The target is a 2Fe-2S ferredoxin from Flavobacterium.

Target sequence: MKKIDAARKVIFICNGKKCCRYSKDIYKGFKELIKDNSLKKEVDIVDTDCTGNCKCAPVISLQPQNIWIGEVDEKDVKGIFKQYIL

Starting binder sequence: SSLSERDRRLAERRIDRAFDALARTGSVSSYRREFRDELVEIFGADPGLMSFVELVLGRIRSALRNGISRERTKAQIMLAINGYAAQVRARRNQ

Computed backbone of the complex, before any changes:
């Protein structure tokens, strides 16, 4: 049996047309916080394609807690990180 | 973990099938229903299932478009599957 290294938490950021003009800044905000808190091995940020169900864009999903947050602004990123990631 | 080893292996196979299907067609909409039905076999009917299906298939398509490793993507998805399984179990034990 071979173990695969994986982060313990994943931030899924919607990269669809409605979300994409905001998702870059949201991605950068989380990436900086992960770096500043030495969490690169613990937390992944990944893109997900919009499949047509994003009515509250921009949307992120925090896993494994299964938390979904819509209408995310780059100003929300620090608060979300402190509440759900740390 | 909230997922049995048997169900974990089934989930991994369902993800592999979804990768193969989306690599062939590029179309989430053409596979969405089949994937949902396969996940019903693991989780049963659940009101959150369609949102979860969309998350998983959206991630797979993004990974395929961007050339991201299948193994790494499966690990990210399996973490989400464990979280969803815990949530389904909690709803059923009320």
């Amino acid at each position: 049996m071979k173990k695969i290294d994986a982060a313990r938490k994943v931030i899924f950021i919607c990269n669809g047309k409605k979300c994409c003009r905001y998702s870059k800044d949201i991605y950068k905000g989380f990436k900086e916080l992960i770096k500043d808190n030495s969490l690169k091995k613990e937390v992944d940020i990944v893109d997900t394609d919009c499949t047509g169900n994003c009515k509250c864009a921009p949307v992120i999903s925090l896993q494994p807690q299964n938390i979904w947050i819509g209408e995310v602004d780059e100003k929300d990123v620090k608060g979300i990180f402190k509440q759900y990631i740390l | 973990s909230s997922l049995s080893e048997r169900d974990r292996r089934l989930a991994e196979r369902r993800i592999d099938r979804a990768f193969d299907a989306l690599a062939r067609t590029g179309s989430v909409s053409s596979y969405r229903r089949e994937f949902r039905d396969e996940l019903v076999e693991i989780f049963g009917a659940d009101p959150g299932l369609m949102s979860f299906v969309e998350l998983v298939l959206g991630r797979i398509r993004s990974a395929l478009r961007n050339g991201i490793s299948r193994e790494r993507t499966k690990a990210q998805i399996m973490l989400a599957i464990n979280g969803y399984a815990a949530q389904v179990r909690a709803r059923r034990n009320q």

All structures and effects below are computed predictions, with no confirmation by experiment.

## Mutant 1: Q87S

Binder Q87, in helix 4, rests against target N66 and hydrogen-bonds to it. Shortening it to serine is predicted to be strongly beneficial, and this mutant becomes the running best. S87 keeps both interactions, so the local contacts do not explain the gain. Elsewhere, binder S51 meets target W68 and binder L55 reaches target T48 and S61, while binder V28 and E54 lose interactions with target T51, suggesting a shift in seating.

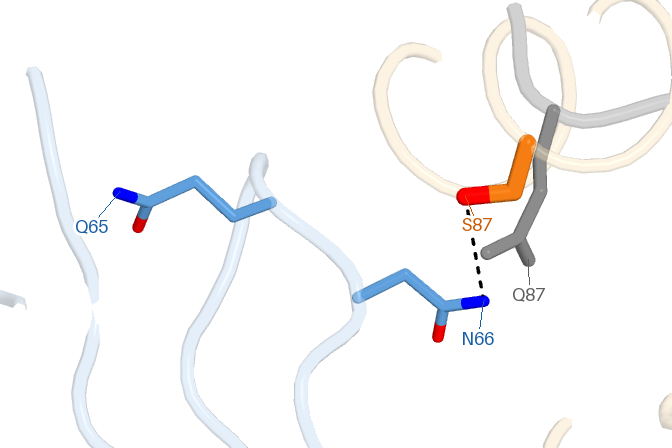
Q87S beside target Q65 and N66, with the old side chain gray, the new one orange and target residues blue. Throughout, dashed lines are the polar contacts of just the one model drawn; some don't hold up in repeat predictions, and the text doesn't count them.

## Mutant 2: S51F

Phenylalanine replaces binder S51, which lies against target W68 from helix 3. The predicted effect is deleterious, so serine stays. F51 only grazes the tryptophan, and binder L55 loses its packing with target T48. The rigid ring may fit poorly here.

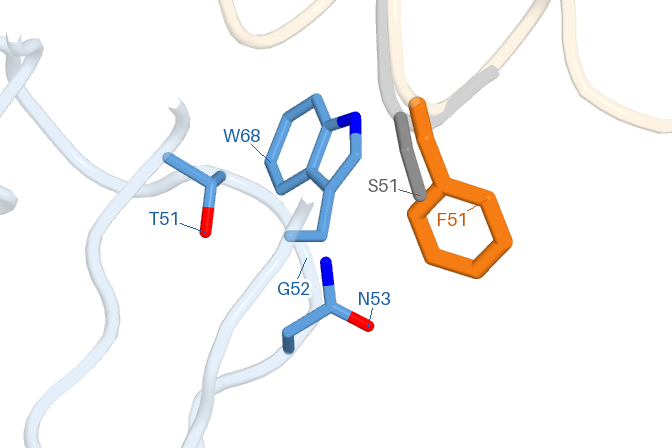
S51F with target T51, G52, N53 and W68.

## Mutant 3: N66K and L79V

Binder N66, in helix 3, scarcely reaches target D47, while binder L79, in helix 4, contacts target R8, V10, Q63 and P64. Together, N66K and L79V are predicted to be beneficial, and both are carried forward. K66 forms a salt bridge with target D47, and V79 keeps the leucine's partners except R8. The new charge pair is a plausible cause, although neither swap is tested alone.

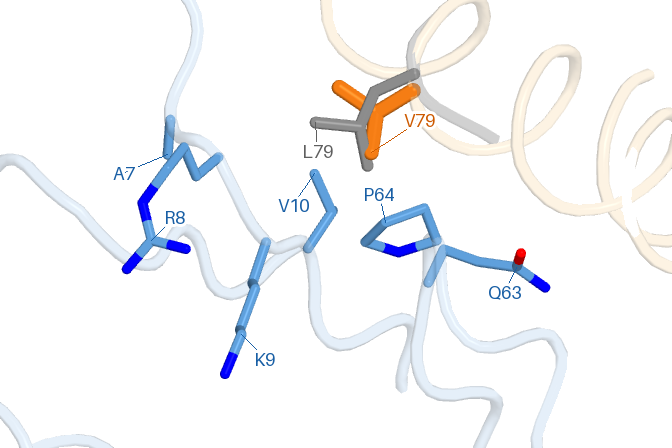
L79V with target R8, V10, Q63 and P64.

## Mutant 4: S62N and Q76R

These swaps alter binder S62 in helix 3 and Q76 in helix 4, which hydrogen-bond to the target strand residues D47 and D44, respectively. The pair is predicted to be strongly deleterious and is dropped. The binder can no longer be placed reliably, leaving its new contacts unknown. Larger side chains may disrupt the spacing of either hydrogen bond.

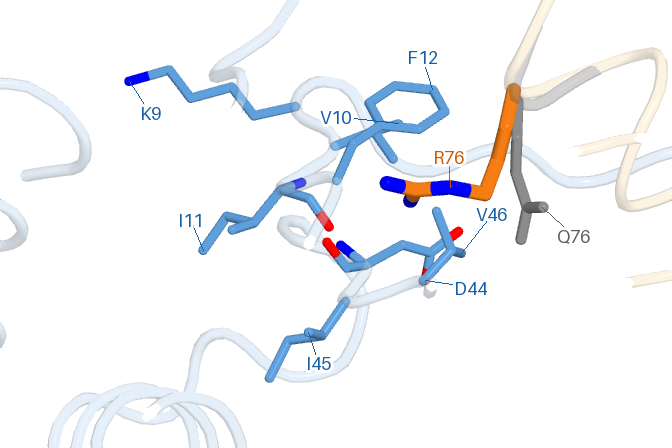
Q76R overlaid on the running best's pose, near target V10, F12, D44 and V46.

## Mutant 5: Q76K

Binder Q76, the hydrogen-bond partner of target D44, now changes alone, to lysine. This is predicted to be highly deleterious, and glutamine remains. No dependable binding arrangement emerges. Although lysine could in principle pair with aspartate, the site may need the shape of a neutral amide.

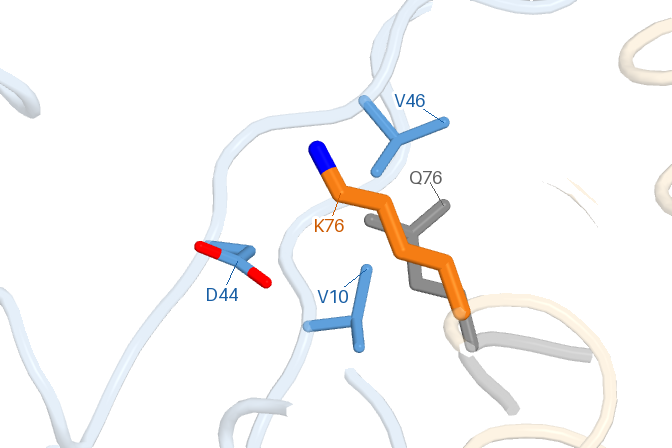
Q76K with target V10, D44 and V46.

## Mutant 6: R59S

Binder R59, in helix 3, lies on target F12 and V46, bonds to both the backbone and carboxylate of target D47, and makes a backbone hydrogen bond to target T48. A swap to serine is predicted to be neutral, leaving the running best unchanged. S59 keeps only the T48 interaction but adds a side-chain hydrogen bond there, while binder S62 switches to the backbone of target D47. These adjustments may offset the lost arginine contacts.

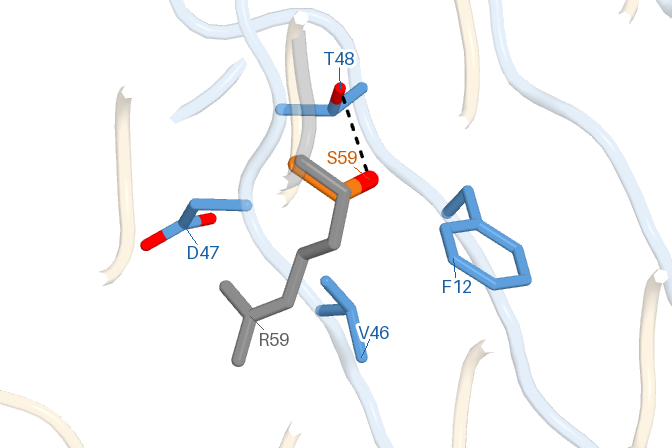
R59S with target F12, V46, D47 and T48.

## Mutant 7: A75L and Q76F

In helix 4, binder A75 brushes target I4 and A6, and binder Q76 hydrogen-bonds to target D44. Introducing leucine and phenylalanine is predicted to be severely deleterious, and neither is kept. The complex is too uncertain to assign contacts. Phenylalanine cannot supply the amide's hydrogen bond, but added bulk at either position could also be responsible.

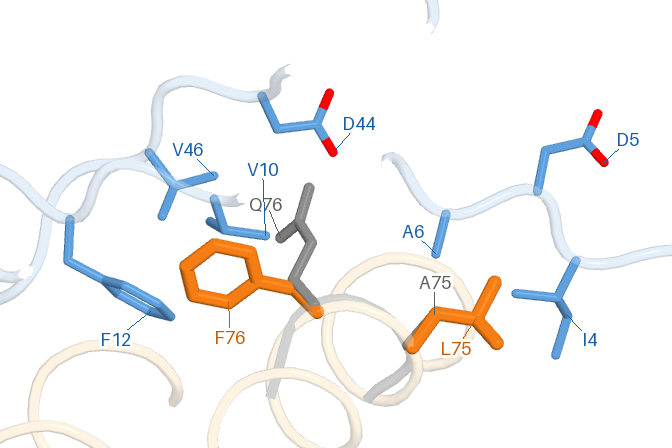
A75L and Q76F overlaid on the running best's pose, near target I4, A6, V10 and D44.

## Mutant 8: E71Q

This swap removes the charge from binder E71, which touches target I4 from helix 4. The prediction is neutral, and the running best stands. Q71 makes the same contact, which suggests that the charge contributes little.

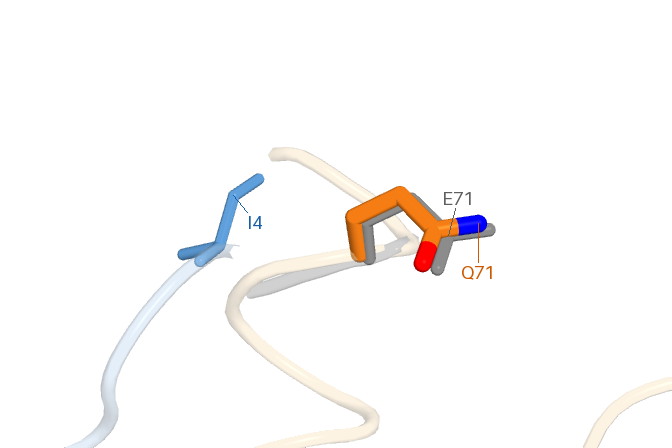
E71Q beside target I4.

## Mutant 9: V79F

Binder V79, nestled against target V10, Q63 and P64, becomes phenylalanine. A large deleterious effect is predicted, so valine is retained. The mutant has no trustworthy position on the target. A site that accommodates leucine and valine may lack room for an aromatic ring.

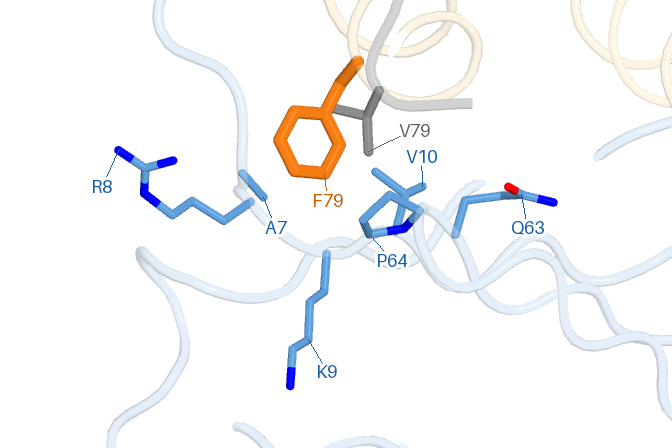
V79F with target R8, V10, Q63 and P64.

## Mutant 10: E54N and E71H

Binder E54, in helix 3, leans on the target loop residue T51, and binder E71 touches target I4. Combining E54N with E71H is predicted to be beneficial, and both enter the running best. N54 keeps the packing and adds a hydrogen bond to the backbone of target T51, whereas H71 has no persistent partner. The new bond may account for the gain, but the swaps are not separated.

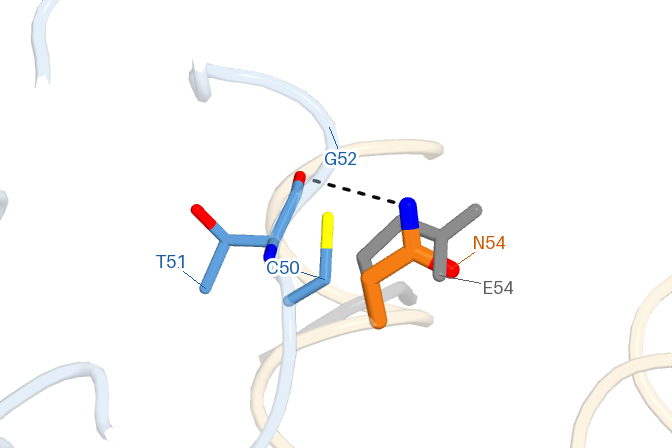
E54N with target C50, T51 and G52.

## Mutant 11: L55F

Binder L55, in helix 3, sits among target F12, T48, S61 and W68, with a backbone hydrogen bond to T48. Phenylalanine here is predicted to be strongly deleterious and is not adopted. F55 loses target T48, binder S51 loses target N53 and W68, and binder N54 loses its bond to target T51. The ring probably displaces this end of the helix, at a cost that new contacts farther along, with target T48 and D49, do not repay.

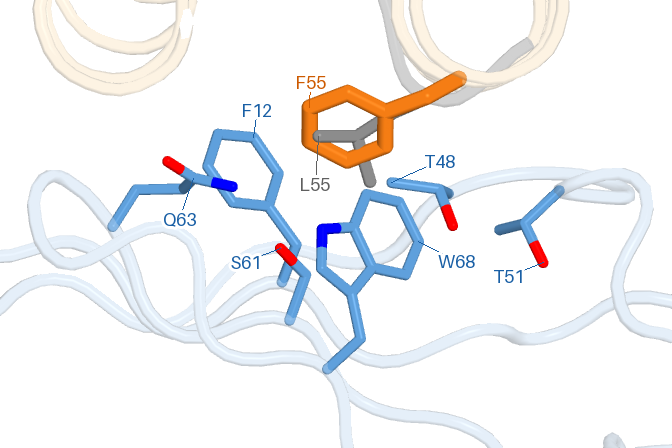
L55F among target F12, T48, S61 and W68.

## Mutant 12: L55N and H71E

L55N puts a polar group where the binder's leucine meets target F12 and W68, and H71E restores glutamate at a position without a stable contact. The combination is predicted to be highly deleterious and is set aside. N55 still touches both rings and hydrogen-bonds to target S61, and E71 regains target I4, but binder S51 loses its bond to target N53. Poorer hydrophobic coverage is a likely cause, though H71E may contribute.

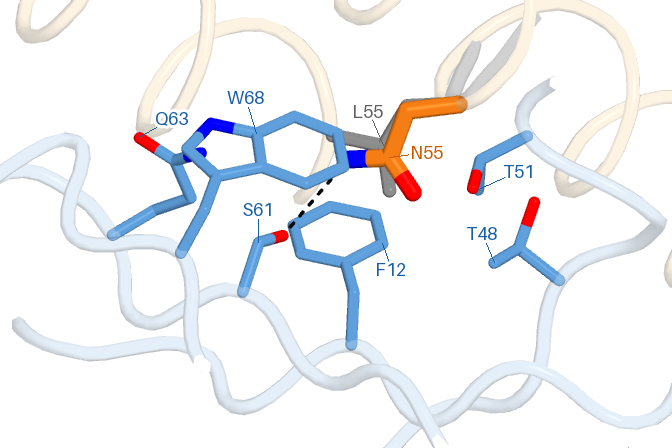
L55N among target F12, T48, S61 and W68.

## Mutant 13: S51Y and R72N

Binder S51 hydrogen-bonds to target N53 and touches target W68, while binder R72, in helix 4, forms a salt bridge with target D44. Swapping them for tyrosine and asparagine is predicted to be severely deleterious, and the running best holds. No reliable complex is obtained. Either an aromatic ring at 51, as in mutant 2, or the lost positive charge could explain this.

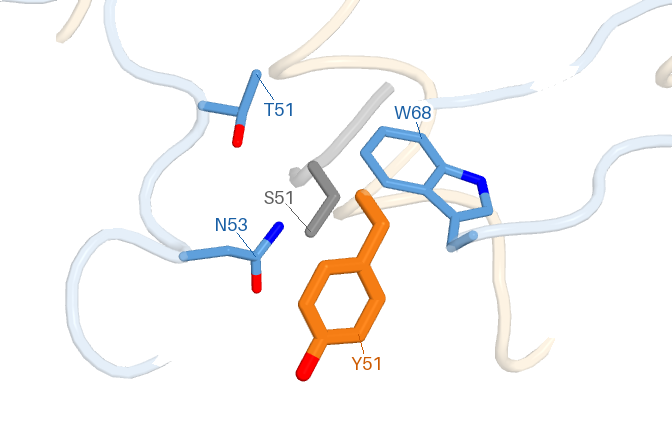
S51Y with target T51, N53 and W68.

## Mutant 14: G58I

Isoleucine replaces binder G58, a helix 3 residue in glancing contact with target T48 and D49. The swap is predicted to be strongly deleterious, so glycine stays. The binder's placement becomes uncertain, perhaps because a branched side chain blocks the close approach that glycine allows.

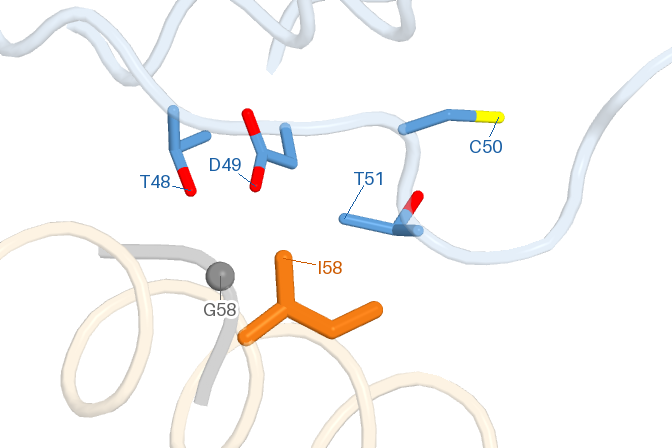
G58I with target T48, D49, C50 and T51.

## Mutant 15: S62N and Q76R

The swaps of mutant 4 recur in the current running best, where binder S62 bonds to target D47, and binder Q76 bonds to target D44 and contacts target V10. They are again predicted to be highly deleterious and are discarded. The binding geometry is once more unresolved, suggesting that the changes at 54 and 71 cannot compensate.

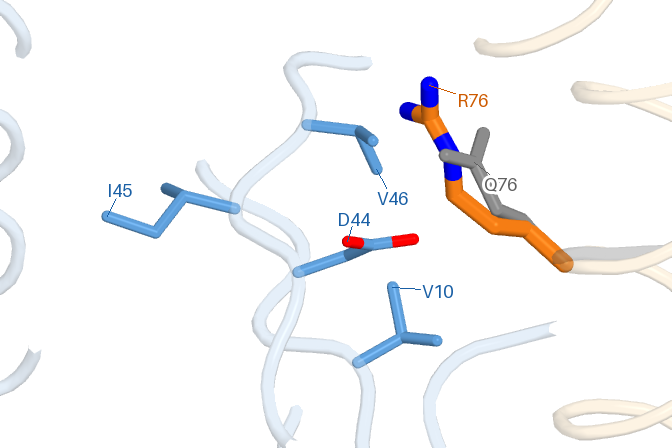
Q76R overlaid on the running best's pose, near target V10, D44, I45 and V46.

## Mutant 16: G58N

Binder G58, which skims target T48 and D49, becomes asparagine. The result is predicted to be deleterious, and glycine is kept. N58 rests on target D49 and hydrogen-bonds to the backbone of target C50. These contacts may soften the cost of added bulk relative to isoleucine without cancelling it.

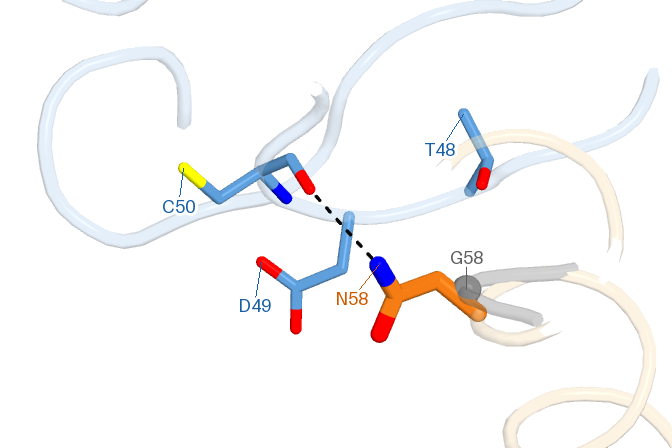
G58N with target T48, D49 and C50.

## Mutant 17: S51Q and L55M

Binder S51 engages target N53 and W68, and binder L55 covers target F12, T48, S61 and W68. S51Q with L55M is predicted to be neutral, so the running best is unchanged. Q51 preserves the serine's interactions, and M55 trades target S61 for Q63. Flexible side chains of similar polarity to the originals seem tolerated, at least together.

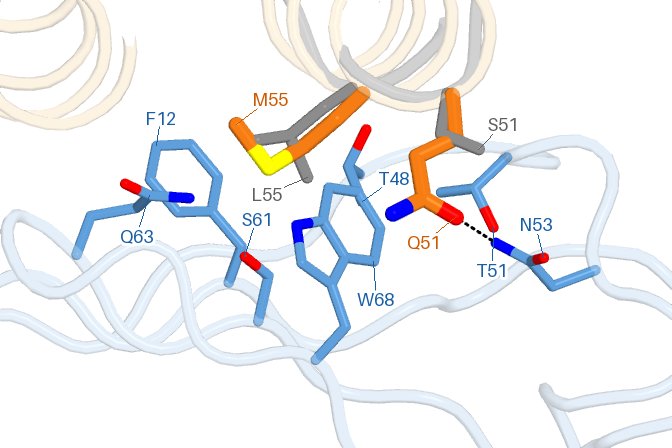
S51Q and L55M with target F12, T48, N53, Q63 and W68.

## Overall best and target preferences

The best design is mutant 10, which carries E54N, N66K, E71H, L79V and Q87S. Its interface is confidently modelled and is predicted to be far better than that of the start.

Final binder sequence: SSLSERDRRLAERRIDRAFDALARTGSVSSYRREFRDELVEIFGADPGLMSFVNLVLGRIRSALRKGISRHRTKAQIMVAINGYAASVRARRNQ

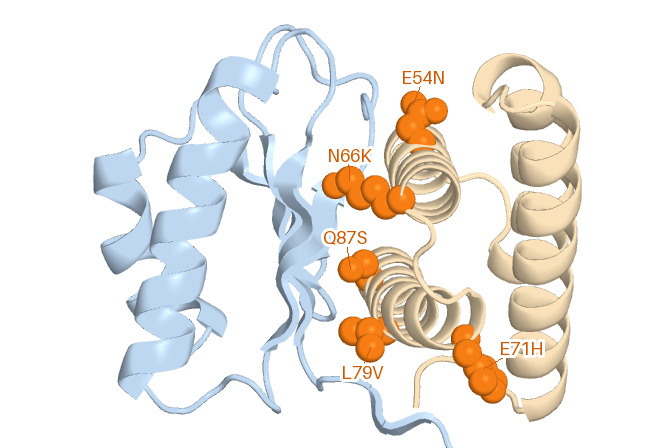
The final complex, with the target pale blue, the binder pale orange and side chains that differ from the start as orange spheres.

The predictions favor a binder whose helices 3 and 4 cover the target's hydrophobic strand residues and pair with the nearby aspartates. On helix 3, this means leucine or possibly methionine at 55, against target F12 and W68, and glycine at 58. Polar residues at 51 and 54 bond to target N53 and T51. Binder S62 and K66 engage target D47, and binder R61 pairs with target D49, whereas binder R59 appears replaceable by serine despite its extensive contacts.

On helix 4, the favored arrangement has R72 and Q76 facing target D44, a compact aliphatic residue at 79 against target V10, Q63 and P64, and serine at 87 beside target N66. The predictions disfavor aromatic rings at binder positions 51, 55 and 79, added bulk at 58, and lysine at 76. On the evidence of paired swaps only, they also caution against a polar residue at 55, enlargement at 62 or 75, loss of the charge at 72, and arginine or phenylalanine at 76.